# Editing a nanobody against cytochrome c oxidase assembly factor 6

The target was cytochrome c oxidase assembly factor 6 from Saccharomycetales yeast. Its site lay on a helical surface where aromatic side chains sit among charged ones. Nothing was tested at the bench: all structures and effects on binding were computed.

Target sequence: MGLFSKEKSPEAPNRSKREKCWESRDIYFKCLDRIDVVNPLDKNVQDKISKNCSKEDAQFQKDCVASWVKYFKEKRPFDIKKEKILREAAEQQANAKIEK

Starting nanobody: QVQLQESGGGLVQPGGSLRLSCAASGTTISDKVLGWYRQAPGKERELVASIIGDDDTDYAESVEGRFTISRDNVKNTLYLQMNSLKPEDTAMYYCRDYNSSSWGQGTQVTVSS

The two are predicted to dock like this:
Amino acid sequence: MGLFSKEKSPEAPNRSKREKCWESRDIYFKCLDRIDVVNPLDKNVQDKISKNCSKEDAQFQKDCVASWVKYFKEKRPFDIKKEKILREAAEQQANAKIEK
Amino acid sequence: QVQLQESGGGLVQPGGSLRLSCAASGTTISDKVLGWYRQAPGKERELVASIIGDDDTDYAESVEGRFTISRDNVKNTLYLQMNSLKPEDTAMYYCRDYNSSSWGQGTQVTVSS
Repeated sequence: MGLFSKEKSPEAPNRSKREKCWESRDIYFKCLDRIDVVNPLDKNVQDKISKNCSKEDAQFQKDCVASWVKYFKEKRPFDIKKEKILREAAEQQANAKIEK
Repeated sequence: QVQLQESGGGLVQPGGSLRLSCAASGTTISDKVLGWYRQAPGKERELVASIIGDDDTDYAESVEGRFTISRDNVKNTLYLQMNSLKPEDTAMYYCRDYNSSSWGQGTQVTVSS
């Protein structure tokens, strides 16, 4: 019996599928940056997103499995907070060097 | 149907360690995006750590270097190893399966001298 021990069917998403998901995520998040939306799950901003970023959101949801879409959307406010802290620390260091 | 049960919390002194567990039933955790959140009294729930697959991890700045997220696919369990605990780590801790719309019941961690 000469069956391969490894299945021939498509496996779980490979690296190129992950890369497409992340690219579409980044495009969507750049759109959110342009309209100053931090938390895309906030009910108060859904109309704003729909008017300005609906195409990017649709492509993001197409290229990523639903759980990854939910994860990236939930994580975005925490990532932005972290980036803000790091940027402010760098500005304080630059200002201190200028004073010397 | 999918249920997450957190355990391993407790009272610990500053500098101590705890390991939280999140046992999953009704689903397998392999290859999922999973996370730990915490909520302190009077504060919003915050993401503490997340893991994609076996080794793609991310941490909140406040816990980086002290906490380690991991999973055991055989036991179908997510872990959070918490070292060098501080009073500000006091919170209810929840595990998160992003395929689910619901949260686990949480496990309390209290760090006090």

Numbering runs sequentially along each chain, without an antibody scheme. At the start, the binder's V33 and I52 rested on the target's W68 and Y71. The binder's S50 hydrogen-bonded to target Y71, while its Y37 and R96 engaged target E74. Each variant was built from and compared with the best design so far, called the template.

## 1. Position 53

Changing G to I at position 53 in CDR2 was computed to be favorable. Glycine had made no lasting contact, whereas isoleucine lay against the target's P13, R18 and W68. A branched hydrocarbon side chain probably helped by covering nonpolar surface that glycine could not reach. This variant became the template.

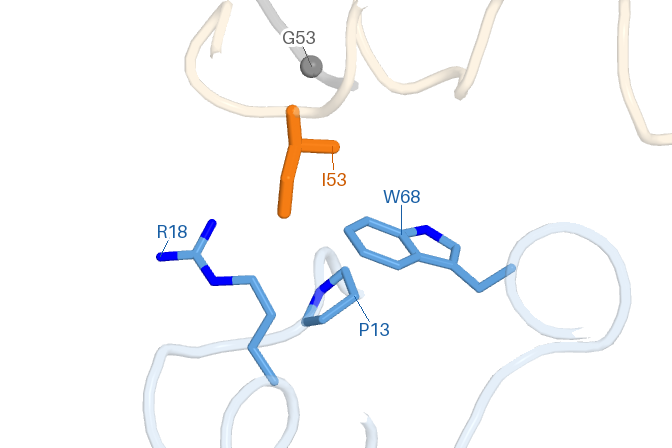
G to I at position 53 near target P13, R18 and W68, with the old residue in gray, the new in orange and the target's in blue. Throughout, dashed lines are the polar contacts of just the one model drawn; only those that persist from model to model count as bonds in the text.

## 2. Positions 52, 58 and 98

With I to M at position 52, D to W at position 58 and Y to F at position 98, the modelled interaction got stronger. Methionine kept isoleucine's contacts with target W68 and Y71 and also reached F72. Aspartate had formed salt bridges to target K75 and K82, but close to the like-charged D79. Tryptophan instead lay across all of these and F78, and hydrogen-bonded to D79.

In CDR3, phenylalanine stayed on target Y71 and E74 but let go of S67, against which the binder's N99 now packed. The binder's V33 lost touch with target W68. This comparison could not divide the credit among the edits, and all were carried forward.

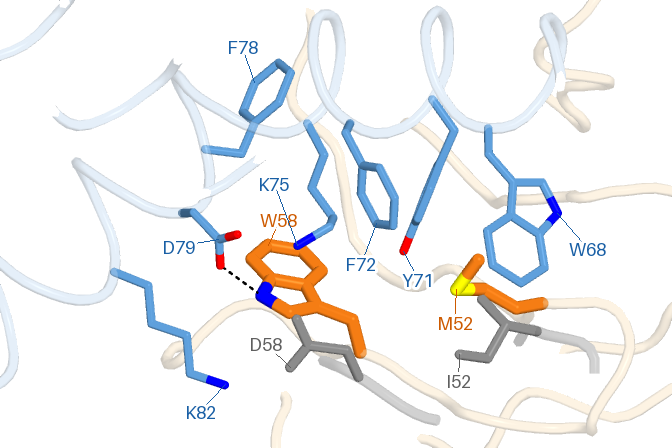
I to M at position 52 and D to W at position 58, with target W68, Y71, F72, K75, F78, D79 and K82.

## 3. Positions 32 and 52

The pairing of K to N at position 32 and M to L at position 52 was computed to be favorable. Neither residue at CDR1 position 32 held a steady contact, and leucine touched the same target W68, Y71 and F72 as methionine. Elsewhere, binder S101 gained a hydrogen bond to target K70, and binder D54 lost a salt bridge to target R18. These contacts did not clearly explain the gain. Both edits entered the template.

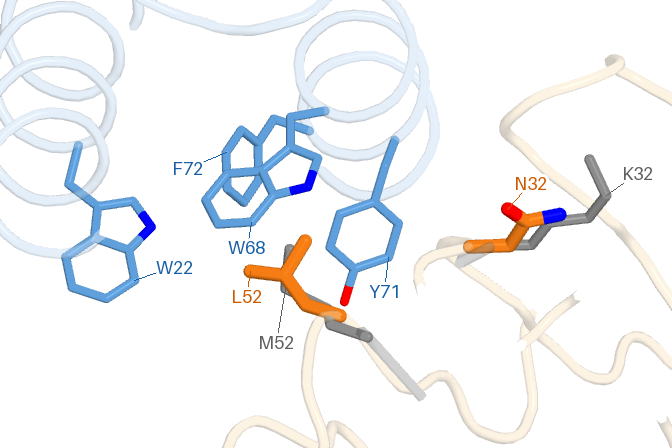
M to L at position 52 and K to N at position 32, with target W22, W68, Y71 and F72.

## 4. Position 52

Replacing L with N at position 52 made the modelled interaction much weaker. Leucine had nestled against the target's W68, Y71 and F72; with asparagine, the binder could not be placed reliably. The two side chains are similar in size, so the likely problem was a polar amide facing aromatic rings. Leucine stayed.

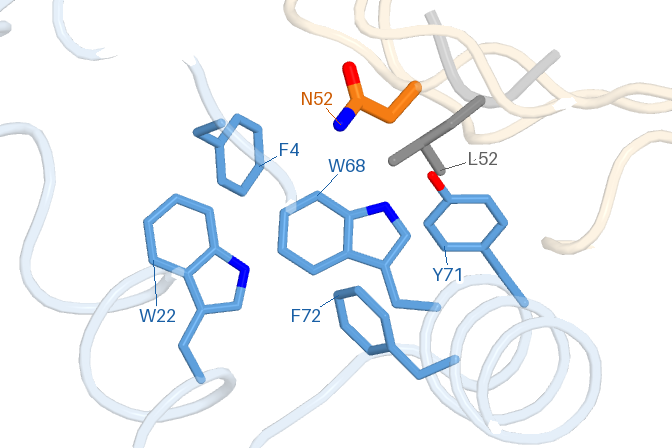
L to N at position 52, with target F4, W22, W68, Y71 and F72.

## 5. Position 96

R to K at position 96 left the modelled interaction essentially unchanged. Lysine kept the salt bridge to target E74, suggesting that either positive side chain could serve, although binder E46 lost its bridge to target K81. The template retained arginine.

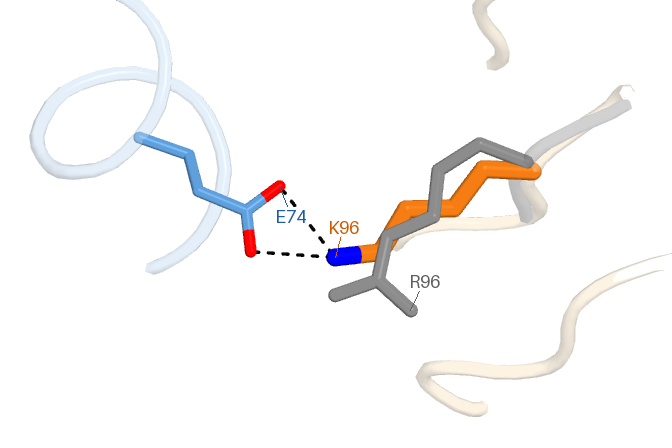
R to K at position 96, beside target E74.

## 6. Position 58

Reverting W to D at position 58 was computed to be unfavorable. Aspartate restored the salt bridges to target K75 and K82, but gave up tryptophan's broad packing and replaced its hydrogen bond to target D79 with a close approach of like charges. Binder E46 also came off target F78.

This single edit showed that tryptophan contributed in its own right. Exposed salt bridges compete with water, which may be why they were worth less here than a large ring. Tryptophan was kept.

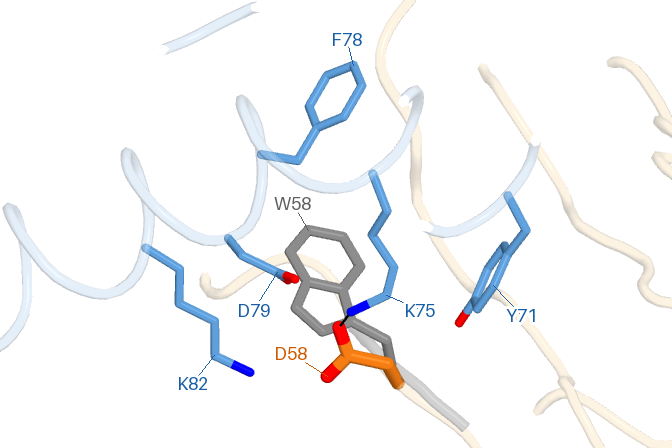
W to D at position 58, with target Y71, K75, F78, D79 and K82.

## 7. Positions 33, 50 and 52

Together, V to T at position 33, S to V at position 50 and L to G at position 52 were computed to be strongly unfavorable. No dependable binding arrangement emerged. All the original residues had touched target Y71, and the edits added polarity at 33, removed a hydrogen-bonding hydroxyl at 50 and deleted the side chain at 52. Any of these could have been responsible, and none was adopted.

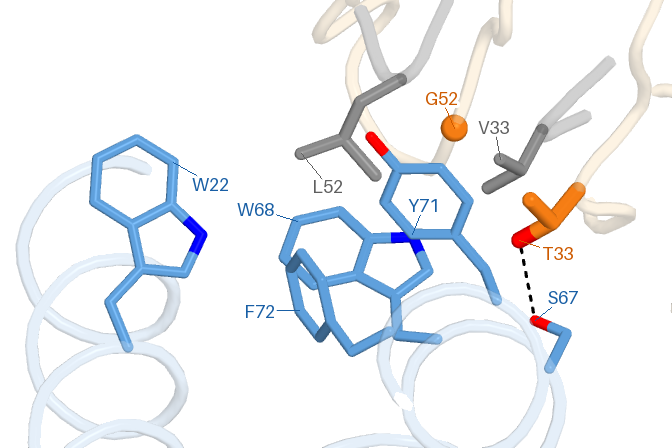
V to T at position 33 and L to G at position 52, with target W22, S67, W68, Y71 and F72.

## 8. Positions 53, 59 and 96

The modelled interaction became far weaker with I to V at position 53, Y to R at position 59 and R to K at position 96. The binder's placement was uncertain. In the template, I53 touched target W68, and the backbone of Y59 hydrogen-bonded to target K82. Since lysine at 96 had been tolerated alone, suspicion fell on the shorter valine or on the new positive charge near that target lysine. The template stood.

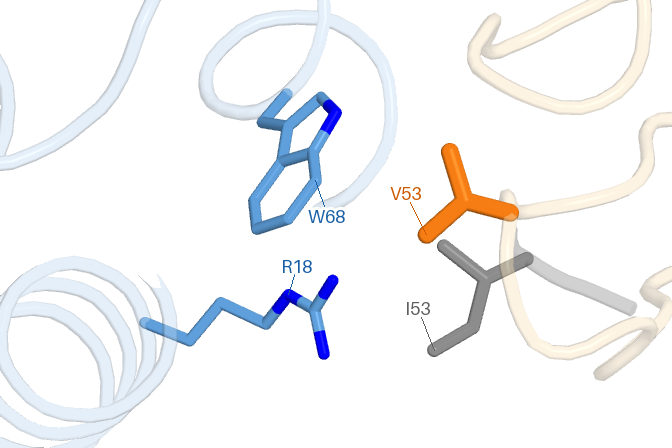
I to V at position 53, with target R18 and W68.

## 9. Positions 33, 58 and 59

A variant carrying V to Y at position 33, W to D at position 58 and Y to P at position 59 was computed to be very unfavorable. It had no credible docked structure. Aspartate at 58 had already been costly alone. Tyrosine may also have crowded target Y71, and proline may have distorted the backbone that bonded to target K82. The variant was dropped.

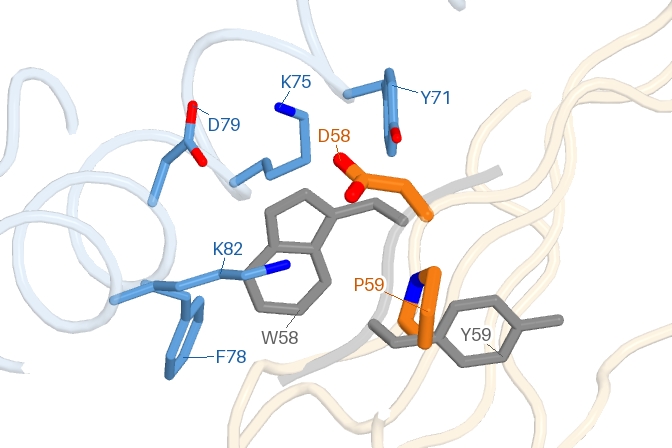
W to D at position 58 and Y to P at position 59, overlaid on the template's pose near target K75, F78, D79 and K82.

## 10. Positions 33, 53 and 96

Combining V to Y at position 33, I to V at position 53 and R to N at position 96 sharply weakened the modelled interaction. The new contacts could not be determined with confidence. The edits put more bulk beside target Y71, shortened the side chain on target W68 and removed the charge paired with target E74. Their effects could not be separated, and the template was unchanged.

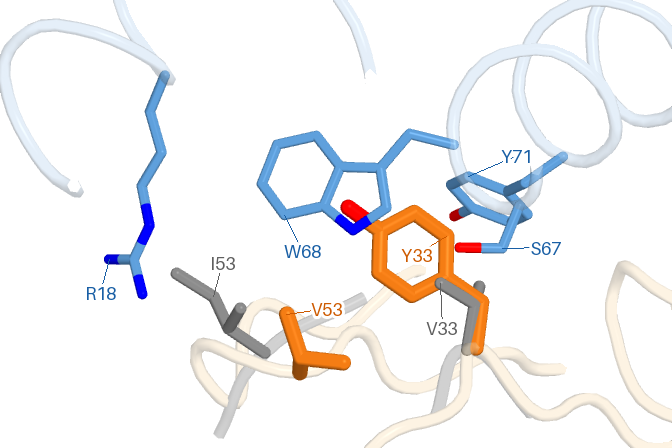
V to Y at position 33 and I to V at position 53, superimposed on the template's pose with target R18, S67, W68 and Y71.

## 11. Position 50

S to D at position 50 was computed to be strongly unfavorable. Aspartate preserved serine's packing and hydrogen bond with target Y71 and added a salt bridge to target K75, while binder D54 regained its bridge to target R18. However, the binder's E46, L47 and L52 lost their packing on target F78, K75 and F72, respectively. Burying a carboxylate probably carried a cost and disturbed the surrounding fit. Serine remained.

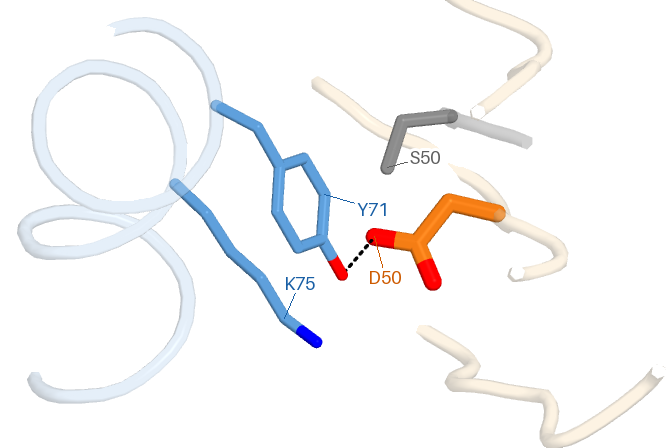
S to D at position 50, with target Y71 and K75.

## 12. Position 98

After F to L at position 98, the modelled interaction was much weaker. Phenylalanine had rested on target Y71 and E74, as had tyrosine before it, but the leucine variant gave no trustworthy complex. Hydrophobicity alone was apparently insufficient, and the flat shape or reach of a ring seemed to matter. Phenylalanine was retained.

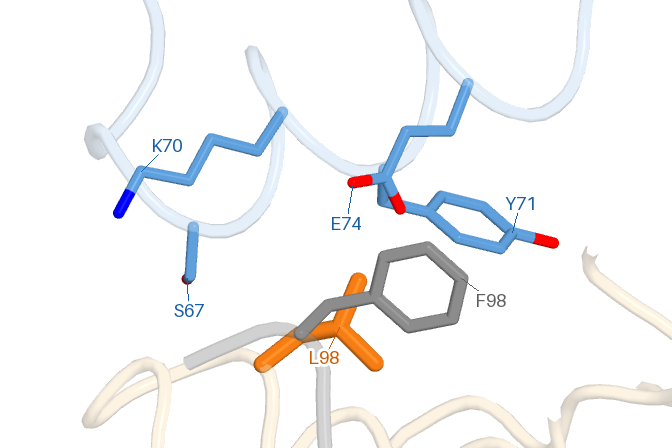
F to L at position 98, with target S67, K70, Y71 and E74.

## 13. Positions 56 and 96

D to F at position 56, made alongside R to K at position 96, was computed to be highly unfavorable. The binder found no well-defined position. Because the lysine edit alone had been neutral, phenylalanine was the likelier cause. Yet aspartate had only grazed target W22, so its contacts offered little explanation. Neither edit was kept.

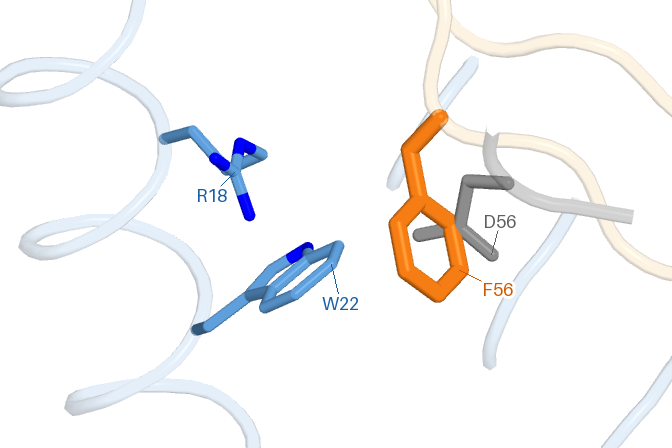
D to F at position 56, with target R18 and W22.

## 14. Positions 52, 58 and 101

With L to M at position 52, W to D at position 58 and S to D at position 101, the modelled interaction weakened greatly. Methionine maintained the contacts with target W68, Y71 and F72. Aspartate at 58 again paired with target K75 and K82 while sitting near D79. Aspartate at 101 lost serine's hydrogen bond to target K70 and approached the negative E74.

Binder F98 gained packing on target K70, and binder E46 lost its bridge to target K81. Repulsion at both new aspartates plausibly compounded the loss of tryptophan, and the variant was set aside.

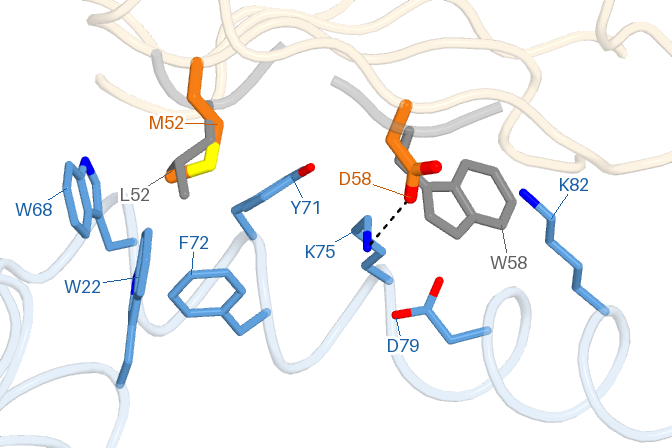
W to D at position 58 and L to M at position 52, with target W68, Y71, F72, K75, D79 and K82.

## 15. Positions 52, 58 and 100

The set of L to A at position 52, W to D at position 58 and S to G at position 100 was computed to be strongly unfavorable. No reliable pose was obtained. Binder S100 had no stable contact in the template, so the simplest reading was that packing was lost on both the target's W68 patch and its F78 patch. The template was kept.

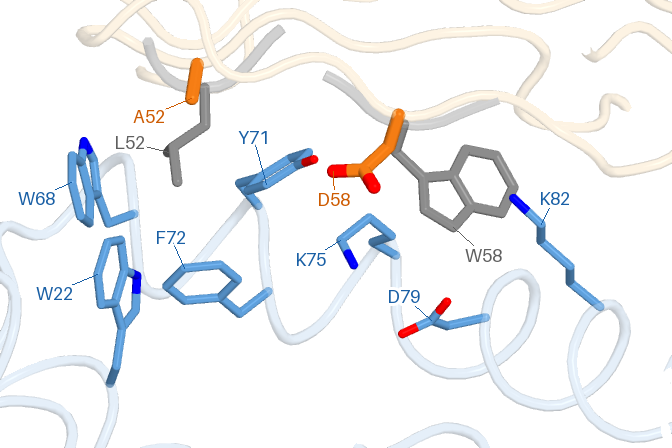
W to D at position 58 and L to A at position 52, laid over the template's pose with target W68, Y71, F72, K75, D79 and K82.

## 16. Positions 56 and 96

The modelled interaction got far weaker with D to H at position 56 and R to Y at position 96. The binder shifted, and neither new residue kept a steady contact. The light touch on target W22 and the salt bridge to target E74 disappeared. So did binder Y37's hydrogen bond to E74 and the packing of binder L52 and E61 on target F72 and I85. Losing the positive charge may have loosened the interface, but histidine could also have contributed. Both edits were discarded.

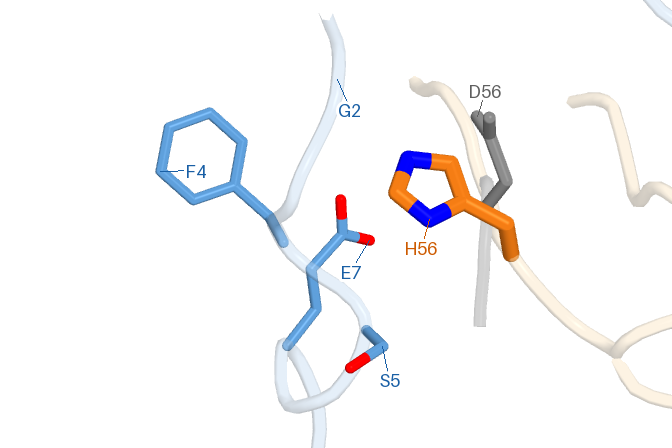
D to H at position 56, with the template laid onto the variant's pose near target G2, F4, S5 and E7.

## 17. Positions 50 and 59

Introducing S to I at position 50 and Y to K at position 59 was computed to be very unfavorable. The arrangement of the complex was left in doubt. Isoleucine added bulk and could not replace serine's hydrogen bond to target Y71, while lysine put a positive charge where the backbone had met target K82. Either might explain the result, and neither was carried forward.

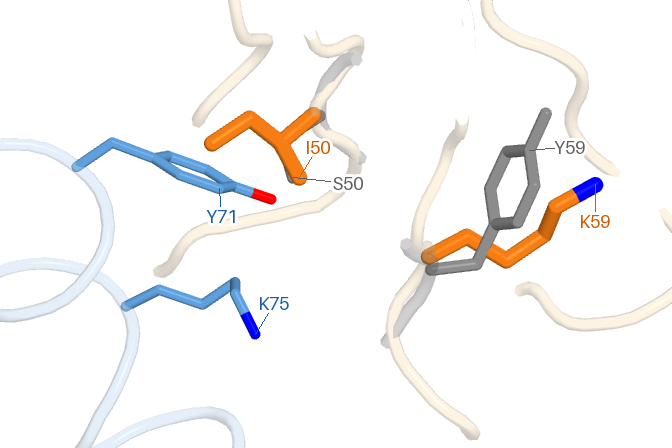
S to I at position 50 and Y to K at position 59, placed on the template's pose with target Y71 and K75.

## The resulting design

The best design was variant 3, whose modelled interaction was far stronger than the start's and whose interface was predicted with confidence. It carried N32, L52, I53, W58 and F98.

Final sequence: QVQLQESGGGLVQPGGSLRLSCAASGTTISDNVLGWYRQAPGKERELVASILIDDDTWYAESVEGRFTISRDNVKNTLYLQMNSLKPEDTAMYYCRDFNSSSWGQGTQVTVSS

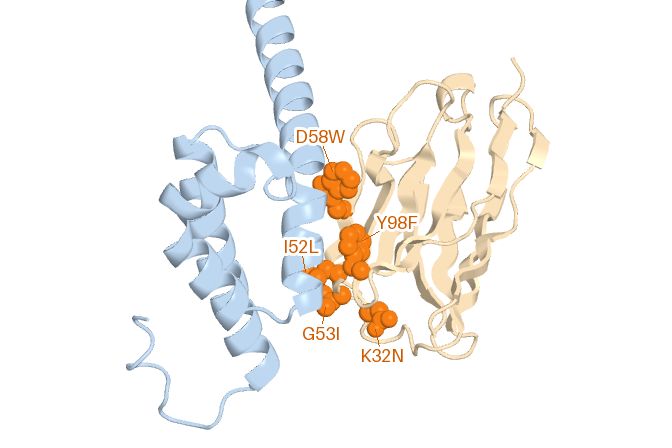
The whole final complex, with the target in pale blue, the binder in pale orange and the side chains changed from the start as orange spheres.

## What this target wants from a binder

The predictions favored nonpolar coverage of the target's aromatic surface. That meant leucine, or possibly methionine, at binder position 52 against target W68, Y71 and F72, isoleucine at 53 against W68, and an aromatic ring at 98 against Y71. At binder position 58 they favored tryptophan, spanning target K75, F78 and K82 while hydrogen-bonding to D79.

Among polar contacts, they favored a small, neutral serine at binder position 50 for target Y71, and arginine or lysine at 96 for target E74. Binder Y37 and L47 provided framework contacts but were never varied. V33, D56, Y59 and S101 were changed only in combinations, so the case for keeping them was less certain.

The predictions argued against a polar or tiny residue at binder position 52, leucine at 98, and aspartate at 50 or 58. At both of those last positions, aspartate gained salt bridges while packing was lost, and the modelled interaction got weaker.